Charge and shape in a minibinder for an Acinetobacter repressor-like protein

A protein surface crowded with carboxylates is already well served by water, and a partner that covers it must make up for the hydration it strips away. The bacteriophage CI repressor-like protein from Acinetobacter poses this problem at a largely helical site, where aspartates and glutamates lie among neutral polar groups and a few hydrophobic side chains. The partner considered here is a 94-residue minibinder.

The target sequence is: MYTRFTQITQAIYGRSWQAQLADYLMISRKTVSSWVDRRTFPNWAFEELKPLVARNVEEVKFAQDALTMSSDDFNHELAILNGETHHYDCDKYNIDDVKRFIKNQKWTVLQEAKTMLRNGGSSTDIKQWISNMFLSENDIADHLERNSTAEDDICDIQNMRGDACSDAISDFEIIFDKLNDNK

The starting binder sequence is: SLERITASHRDFFIQETNAGIALSEMLLANAGEYKLPEATIAELEQLKADLEEIKAKMEASNDLDELKALWEEFKVVNSKVIKINYRTKKAMRQ

Predicted starting complex, target first:
């Protein structure tokens, strides 16, 4: 378990993996160092590697494809990869693009929420921000209608957005509680 | 804590349920302009009432499992409002 954990994190983060893992897990570097000293990692830390690895694979696949993309395709795929609402383009996205966008919104919003927390942001303000960063139901419905989207697909995407936001809030609260349980 | 996680879900679920109620109200307020059939108007009135009942149950709940079940109920009811809105907007373009 220990060697598998360290090989995975080193493959993602390189030589500075302890500092970057500590940031990702929202724990102190001393806690990661103590795991190294004891040569053991808690099961919850291993579970957190799963979404990290999945995201890293997606980023590398994007980089591979980007070597040969046109500028328009590059900008299109980069906006989807980052999942940032201000880059959403309803006129150019098909149904699969929107699904990928929402999935990546979940990742991006949670990582930025962690950054806000590391910089001293209040939990209340960050949660309100999370709630407001996802596409609105009206925006999704209006935009997908223009692309002749099947009625059930519109509902699927609306439900994916709601679930993604709920998951991001829950994940953020779990992180915040871990930090406060140690004070 | 479980209490904060529960409250955060409740607040978000109520926010989303309010959005569904607002969409229902917008459709009803513009029913004449949208030329909605009387059956559709009656359906929207029932869906709005169902959403308000779900909202009231969410407001009264302190149980995360109950809130998640209400969220599933919300999604079923809200999907019907979304479908009416979609059909309405599509029909107006023709």
């Amino acid at each position: 378990m220990y060697t598998r954990f360290t090989q995975i994190t080193q493959a993602i983060y390189g030589r500075s993996w302890q500092a970057q893992l500590a940031d990702y897990l929202m724990i102190s570097r001393k806690t990661v160092s103590s795991w190294v000293d004891r040569r053991t990692f808690p099961n919850w830390a291993f579970e957190e590697l799963k979404p990290l690895v999945a995201r890293n694979v997606e980023e590398v696949k994007f980089a591979q494809d980007a070597l040969t993309m046109s500028s328009d395709d590059f900008n299109h795929e980069l906006a989807i990869l980052n999942g940032e609402t201000h880059h959403y383009d309803c006129d150019k996205y098909n149904i699969d693009d929107v699904k990928r966008f929402i999935k990546n919104q979940k990742w991006t919003v949670l990582q930025e929420a962690k950054t806000m927390l590391r910089n001293g942001g209040s939990s209340t303000d960050i949660k309100q921000w999370i709630s407001n960063m996802f596409l609105s139901e009206n925006d999704i419905a209006d935009h997908l209608e223009r692309n002749s989207t099947a009625e059930d697909d519109i509902c699927d995407i609306q439900n994916m957005r709601g679930d993604a936001c709920s998951d991001a809030i829950s994940d953020f609260e779990i992180i915040f509680d871990k930090l406060n349980d140690n004070k | 804590s479980l209490e904060r996680i529960t409250a955060s879900h409740r607040d978000f679920f109520i926010q989303e349920t309010n959005a569904g109620i607002a969409l229902s109200e917008m459709l009803l307020a513009n029913a004449g302009e949208y030329k909605l059939p009387e059956a559709t108007i009656a359906e929207l009135e029932q869906l709005k009432a169902d959403l308000e009942e779900i909202k009231a149950k969410m407001e009264a709940s302190n149980d995360l499992d109950e809130l998640k079940a209400l969220w599933e109920e919300f999604k079923v009811v809200n999907s019907k409002v979304i479908k009416i809105n979609y059909r309405t907007k599509k029909a107006m373009r023709q």

Every structure described, and every gain, loss or lack of change, is computed rather than measured. Each candidate is compared with the parent, meaning the best design so far, and its mutations are carried forward only if it comes out ahead. Residues numbered above 100 belong to the target, and all others named here belong to the binder.

The starting binder lays its first helix along the target from R161 to D177, also reaching K127, while its third helix follows the stretch from E145 to D163.

R4M, near the beginning of the first helix, leaves the prediction essentially unchanged. The arginine rests against target F176 and forms a salt bridge with D177, whereas methionine only grazes these residues and E173. The ion pair may be worth little here, as is common where water competes for the charges.

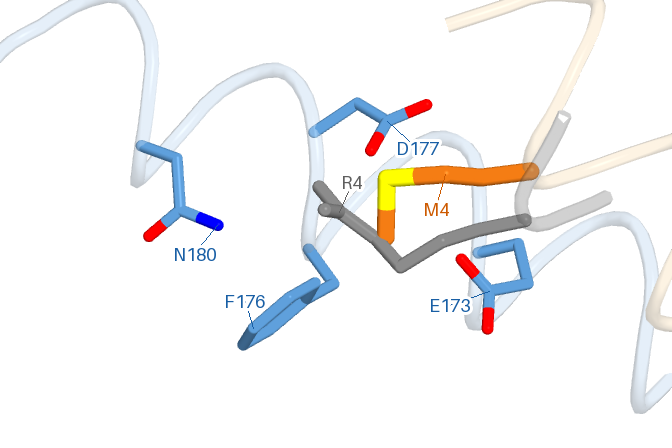
The R4M site with target E173, F176 and D177, showing the old side chain in gray, the new one in orange and target residues in blue. These views use one predicted model apiece and draw its polar contacts as dashes; the text follows the consensus of the predictions, so the two can differ.

S8L, one turn farther along, is predicted to destabilize the complex. Serine sits against target E173 and hydrogen bonds to both it and K127. Leucine leans on K127, but its side chain can make neither bond, which suggests that a small hydroxyl suits this charged spot better than a bulky hydrocarbon.

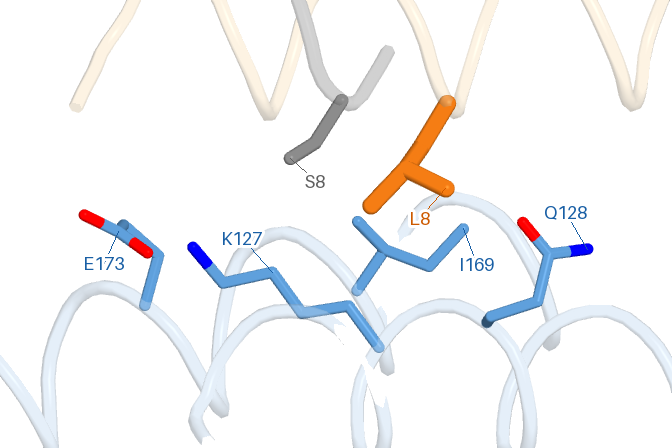
S8L beside target K127, Q128, I169 and E173.

In the third helix, K75G comes out behind in the prediction. Lysine lies along target N159 and pairs with D163, while glycine scarcely reaches Q158. Binder H9 and I82 gain contacts, but others lapse, including the hydrogen bond from W71 to D163. Losing this hold on D163 is a plausible cause, as is the low helix propensity of glycine.

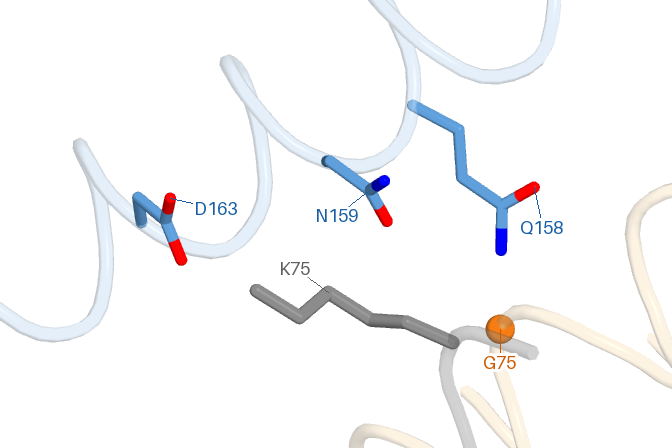
K75G with target Q158, N159 and D163.

The candidate combining N85K and Y86K finishes about level with the parent. N85 makes only glancing contact with target A141, and its replacement hydrogen bonds to N138. K86 reproduces the tyrosine's contacts with E151 and I154, along with its hydrogen bond to the T149 backbone. Extra positive charge on the third helix thus brings no evident reward, even on this acidic surface.

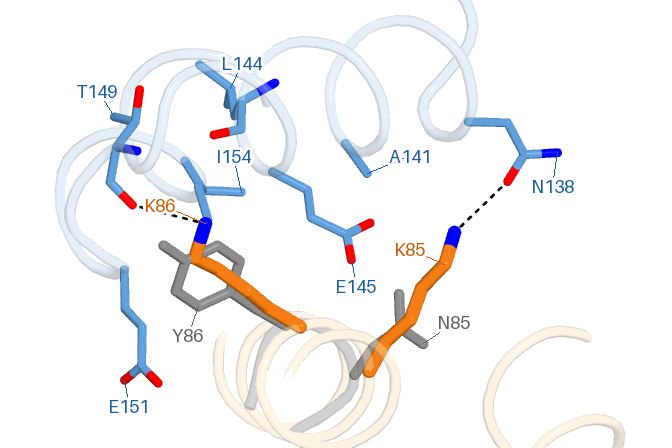
N85K and Y86K among target N138, A141, T149, E151 and I154.

For K83N, in the same helix, the predicted effect is negative. Lysine stretches across target E151 and C155 and forms a salt bridge with D152. The shorter, neutral asparagine retains only the E151 contact, so reach and charge probably both contribute.

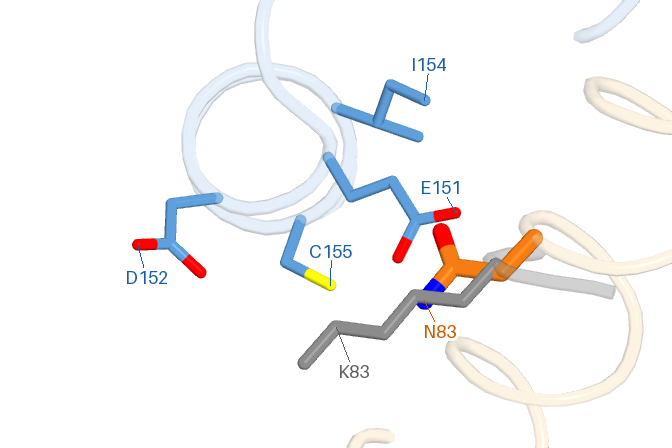
K83N near target E151, D152 and C155.

Together, R4A and K75R are predicted to diminish binding. In the parent, R4 pairs with target D177 and K75 with D163. The candidate cannot be placed reliably on the target, so its contacts offer no explanation. Alanine removes a charge and arginine reshapes one, but neither can be singled out as the cause.

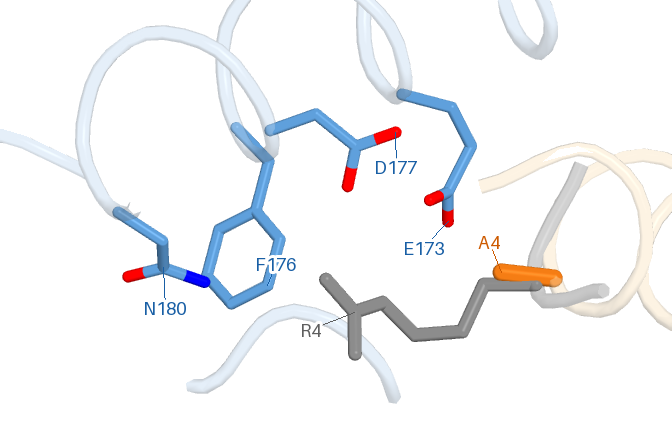
The R4A site with target E173, F176 and D177.

F13W, in the first helix, is predicted to stabilize the complex. Phenylalanine only brushes target S166, whereas tryptophan settles against it and forms a hydrogen bond. The indole offers a broader face and an NH donor, a combination that seems well suited to a serine neighbor. The F13W design becomes the parent.

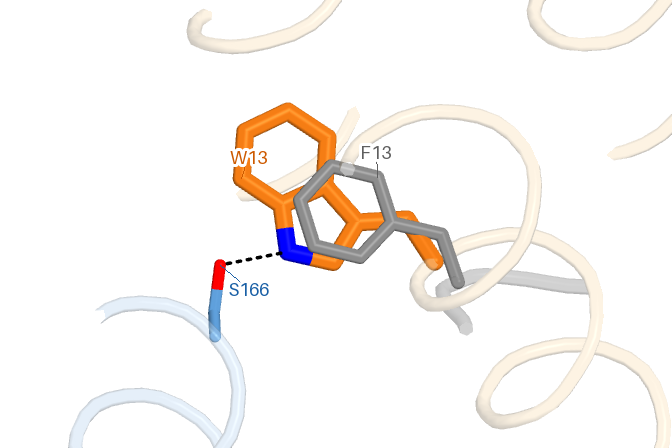
F13W next to target S166.

With S1H and K75Y, the candidate is expected to be a much weaker binder. At the amino terminus, S1 bonds to target D177 through its backbone, and histidine also hydrogen bonds to that residue while resting against it. Tyrosine stays on N159 and bonds to its backbone, but gives up the salt bridge to D163. That loss would fit the K75G result, although the two mutations are not separated here.

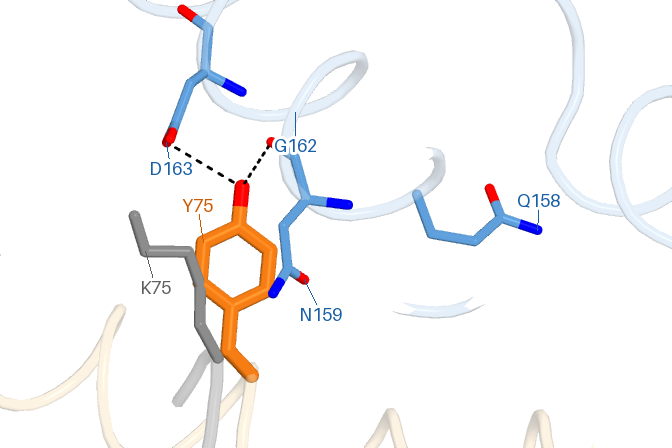
K75Y with target N159, G162 and D163.

S79Y, in the third helix, comes out far behind in the prediction. Serine touches target C155, and tyrosine keeps that contact while adding packing and a hydrogen bond at D152. These contacts alone do not explain so large a decline. Binder K83 loses its contact with C155 as I82 gains one, so the large ring may be crowding its neighbors.

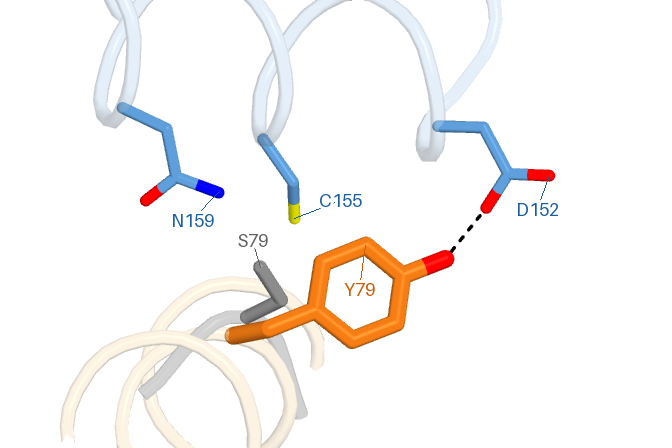
S79Y beside target D152, C155 and N159.

Pairing F12V with K75Q is predicted to destabilize the complex. The phenyl ring in the first helix spans target C165, S166 and I169, of which valine reaches only I169. Glutamine preserves the contact with N159 but cannot form an ion pair with D163. Reduced hydrophobic coverage, the missing charge or both could be responsible.

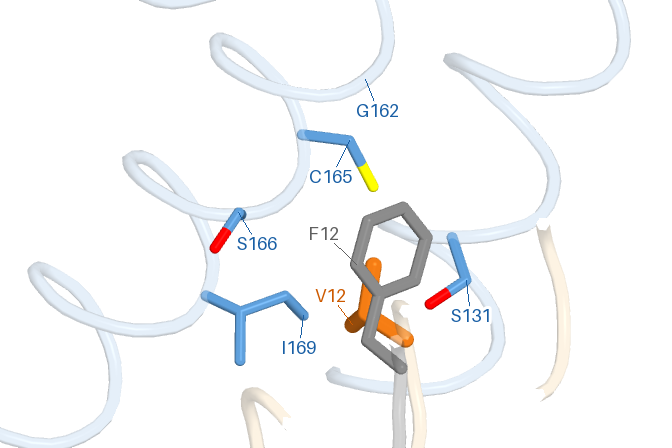
F12V among target S131, C165, S166 and I169.

Y86F makes no appreciable difference to predicted binding. Removing the hydroxyl ends the hydrogen bond to the backbone of target T149, while the ring remains against E145, E151 and I154. The bond appears dispensable, perhaps because it only repays the cost of taking its partners out of water.

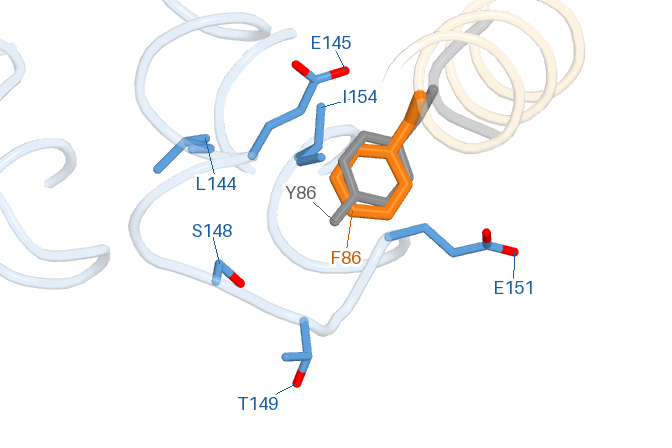
Y86F with target E145, T149, E151 and I154.

The combination of S79N and Y86L is predicted to boost binding. Asparagine maintains the serine's contact with target C155, which binder I82 now touches too. Leucine leaves T149 and E151, stays on E145 and I154, and picks up A141. A branched aliphatic group may fit well between that alanine and isoleucine, but the gain can be assigned only to the pair. Both mutations join F13W in the parent.

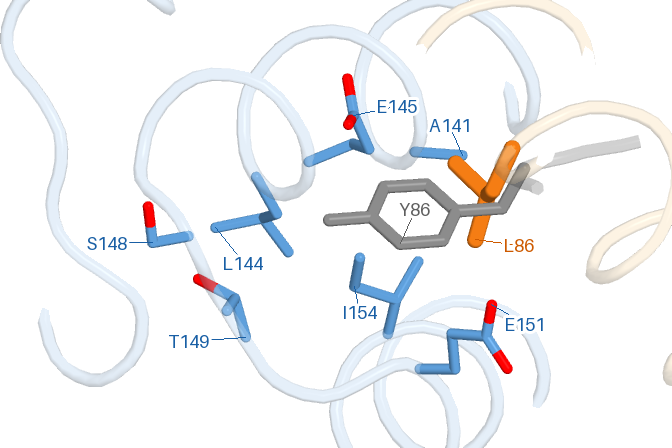
Y86L among target A141, E145, T149, E151 and I154.

Back in the first helix, H9L has a positive predicted effect. Histidine lies against target S166, and leucine extends that contact to I169, plausibly enlarging the hydrophobic patch around binder F12. Elsewhere, R4 loses a hydrogen bond to S123, while the close approaches of like charges between R4 and K127 and between E16 and E137 disappear, so reduced repulsion may also contribute. H9L is carried forward.

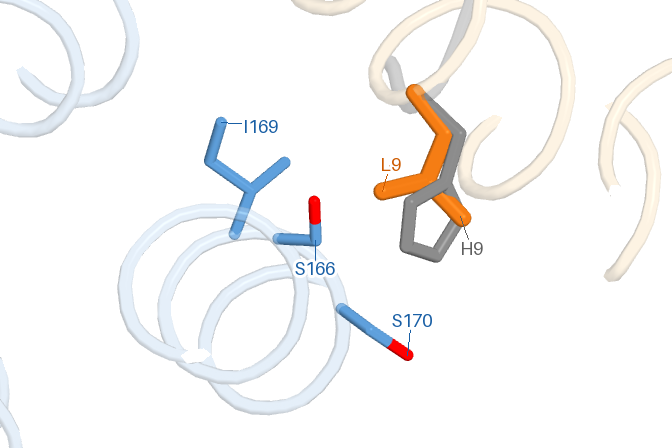
H9L beside target S166, I169 and S170.

A candidate bearing S1I and L23K is expected to bind about as well as the parent. Isoleucine exchanges the terminal backbone hydrogen bond to target D177 for packing against E173 and D177. In the first helix, L23 hardly meets E137, whereas lysine forms a salt bridge with it and a hydrogen bond with N138. The new interactions may merely offset their desolvation cost, or the mutations may cancel, and neither is retained.

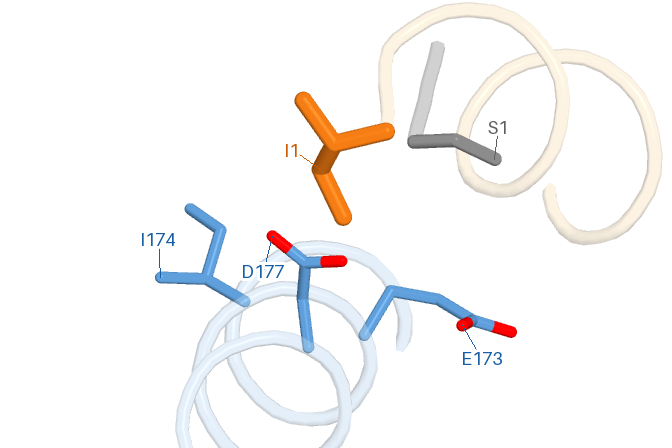
S1I with target E173, I174 and D177.

The predicted effect of I82Y is neutral. From the third helix, both isoleucine and tyrosine lie against target E137 and Q158. There seems to be room for the ring, but it finds no new partner.

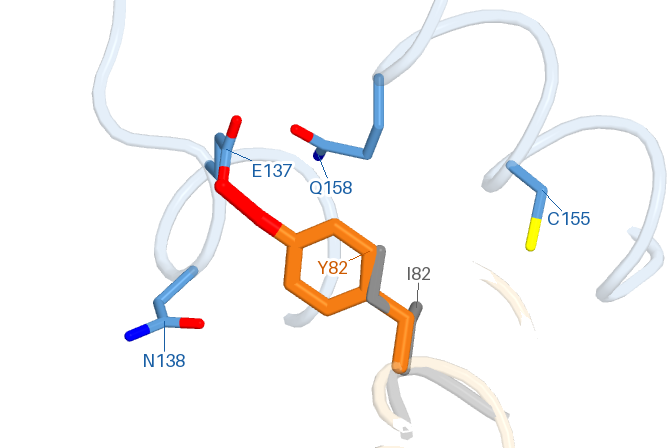
I82Y near target E137, N138, C155 and Q158.

I5R comes out neither ahead nor behind in the prediction. Isoleucine in the first helix touches target E173, and arginine adds contact with S170 without forming a salt bridge. Binder K89 also comes to rest on D142. Simply placing a cation near a carboxylate appears insufficient, and I5 stays.

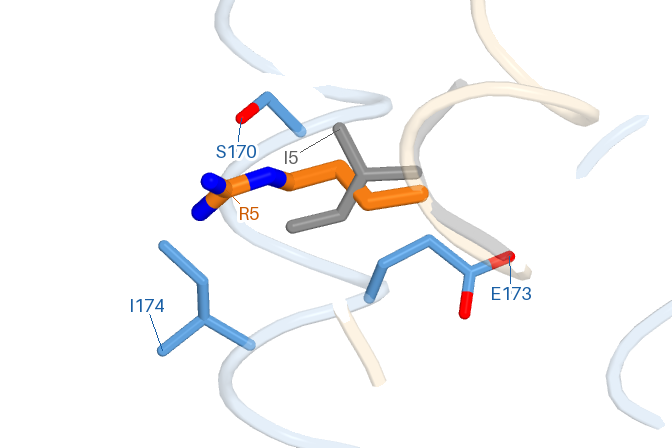
I5R alongside target S170, E173 and I174.

With I82H, the predicted stability of the complex is much the same. Histidine keeps the isoleucine's packing on target E137 and Q158 and adds hydrogen bonds to both, while binder E16 moves close to the like-charged E137. That repulsion may offset the bonds, or they may only replace bonds to water. The parent keeps I82.

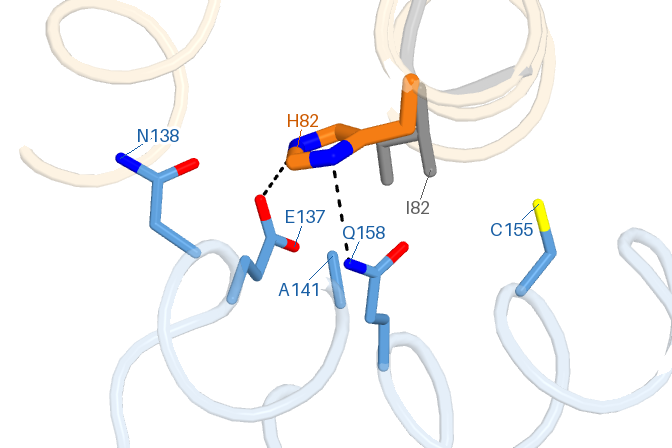
I82H with target E137, N138, C155 and Q158.

The best design of the series carries H9L, F13W, S79N and Y86L. Its interface is modelled with confidence, and it is expected to be a much stronger binder than the starting design.

Its sequence is: SLERITASLRDFWIQETNAGIALSEMLLANAGEYKLPEATIAELEQLKADLEEIKAKMEASNDLDELKALWEEFKVVNNKVIKINLRTKKAMRQ

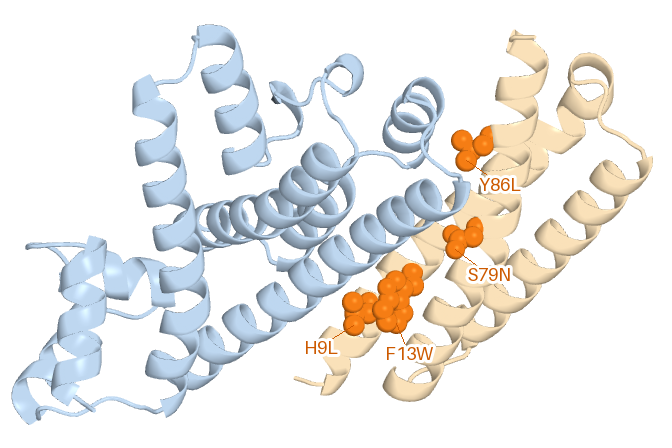
The whole final complex, with the target in pale blue, the binder in pale orange and the side chains that differ from the start as orange spheres.

Against this target, the predictions favor a first helix that covers the uncharged patch around C165, S166 and I169 with substantial side chains: leucine at binder position 9, phenylalanine at 12 and a hydrogen-bonding tryptophan at 13. The case for F12 rests on its contacts and a paired mutation. Beside this patch, position 8 does better with a small serine linking target K127 and E173 than with leucine.

On the third helix, they favor lysines at 75 and 83, placed to pair with target D163 and D152, together with the combination of asparagine at 79 and leucine at 86. The model also pairs binder E16, R87, K89 and R93 with target R161, E151, D142 and E145, respectively, and bonds W71 to D163, though no candidate tests these positions. Positions 5 and 82 tolerate the replacements tried, and position 4 accepts methionine.

The predictions argue against replacing either of the two lysines or putting bulky side chains at 8 and 79. They give little reason to add positive charge merely because the target is acidic. What they reward is keeping the well-placed ion pairs while fitting the uncharged surface between the carboxylates more closely.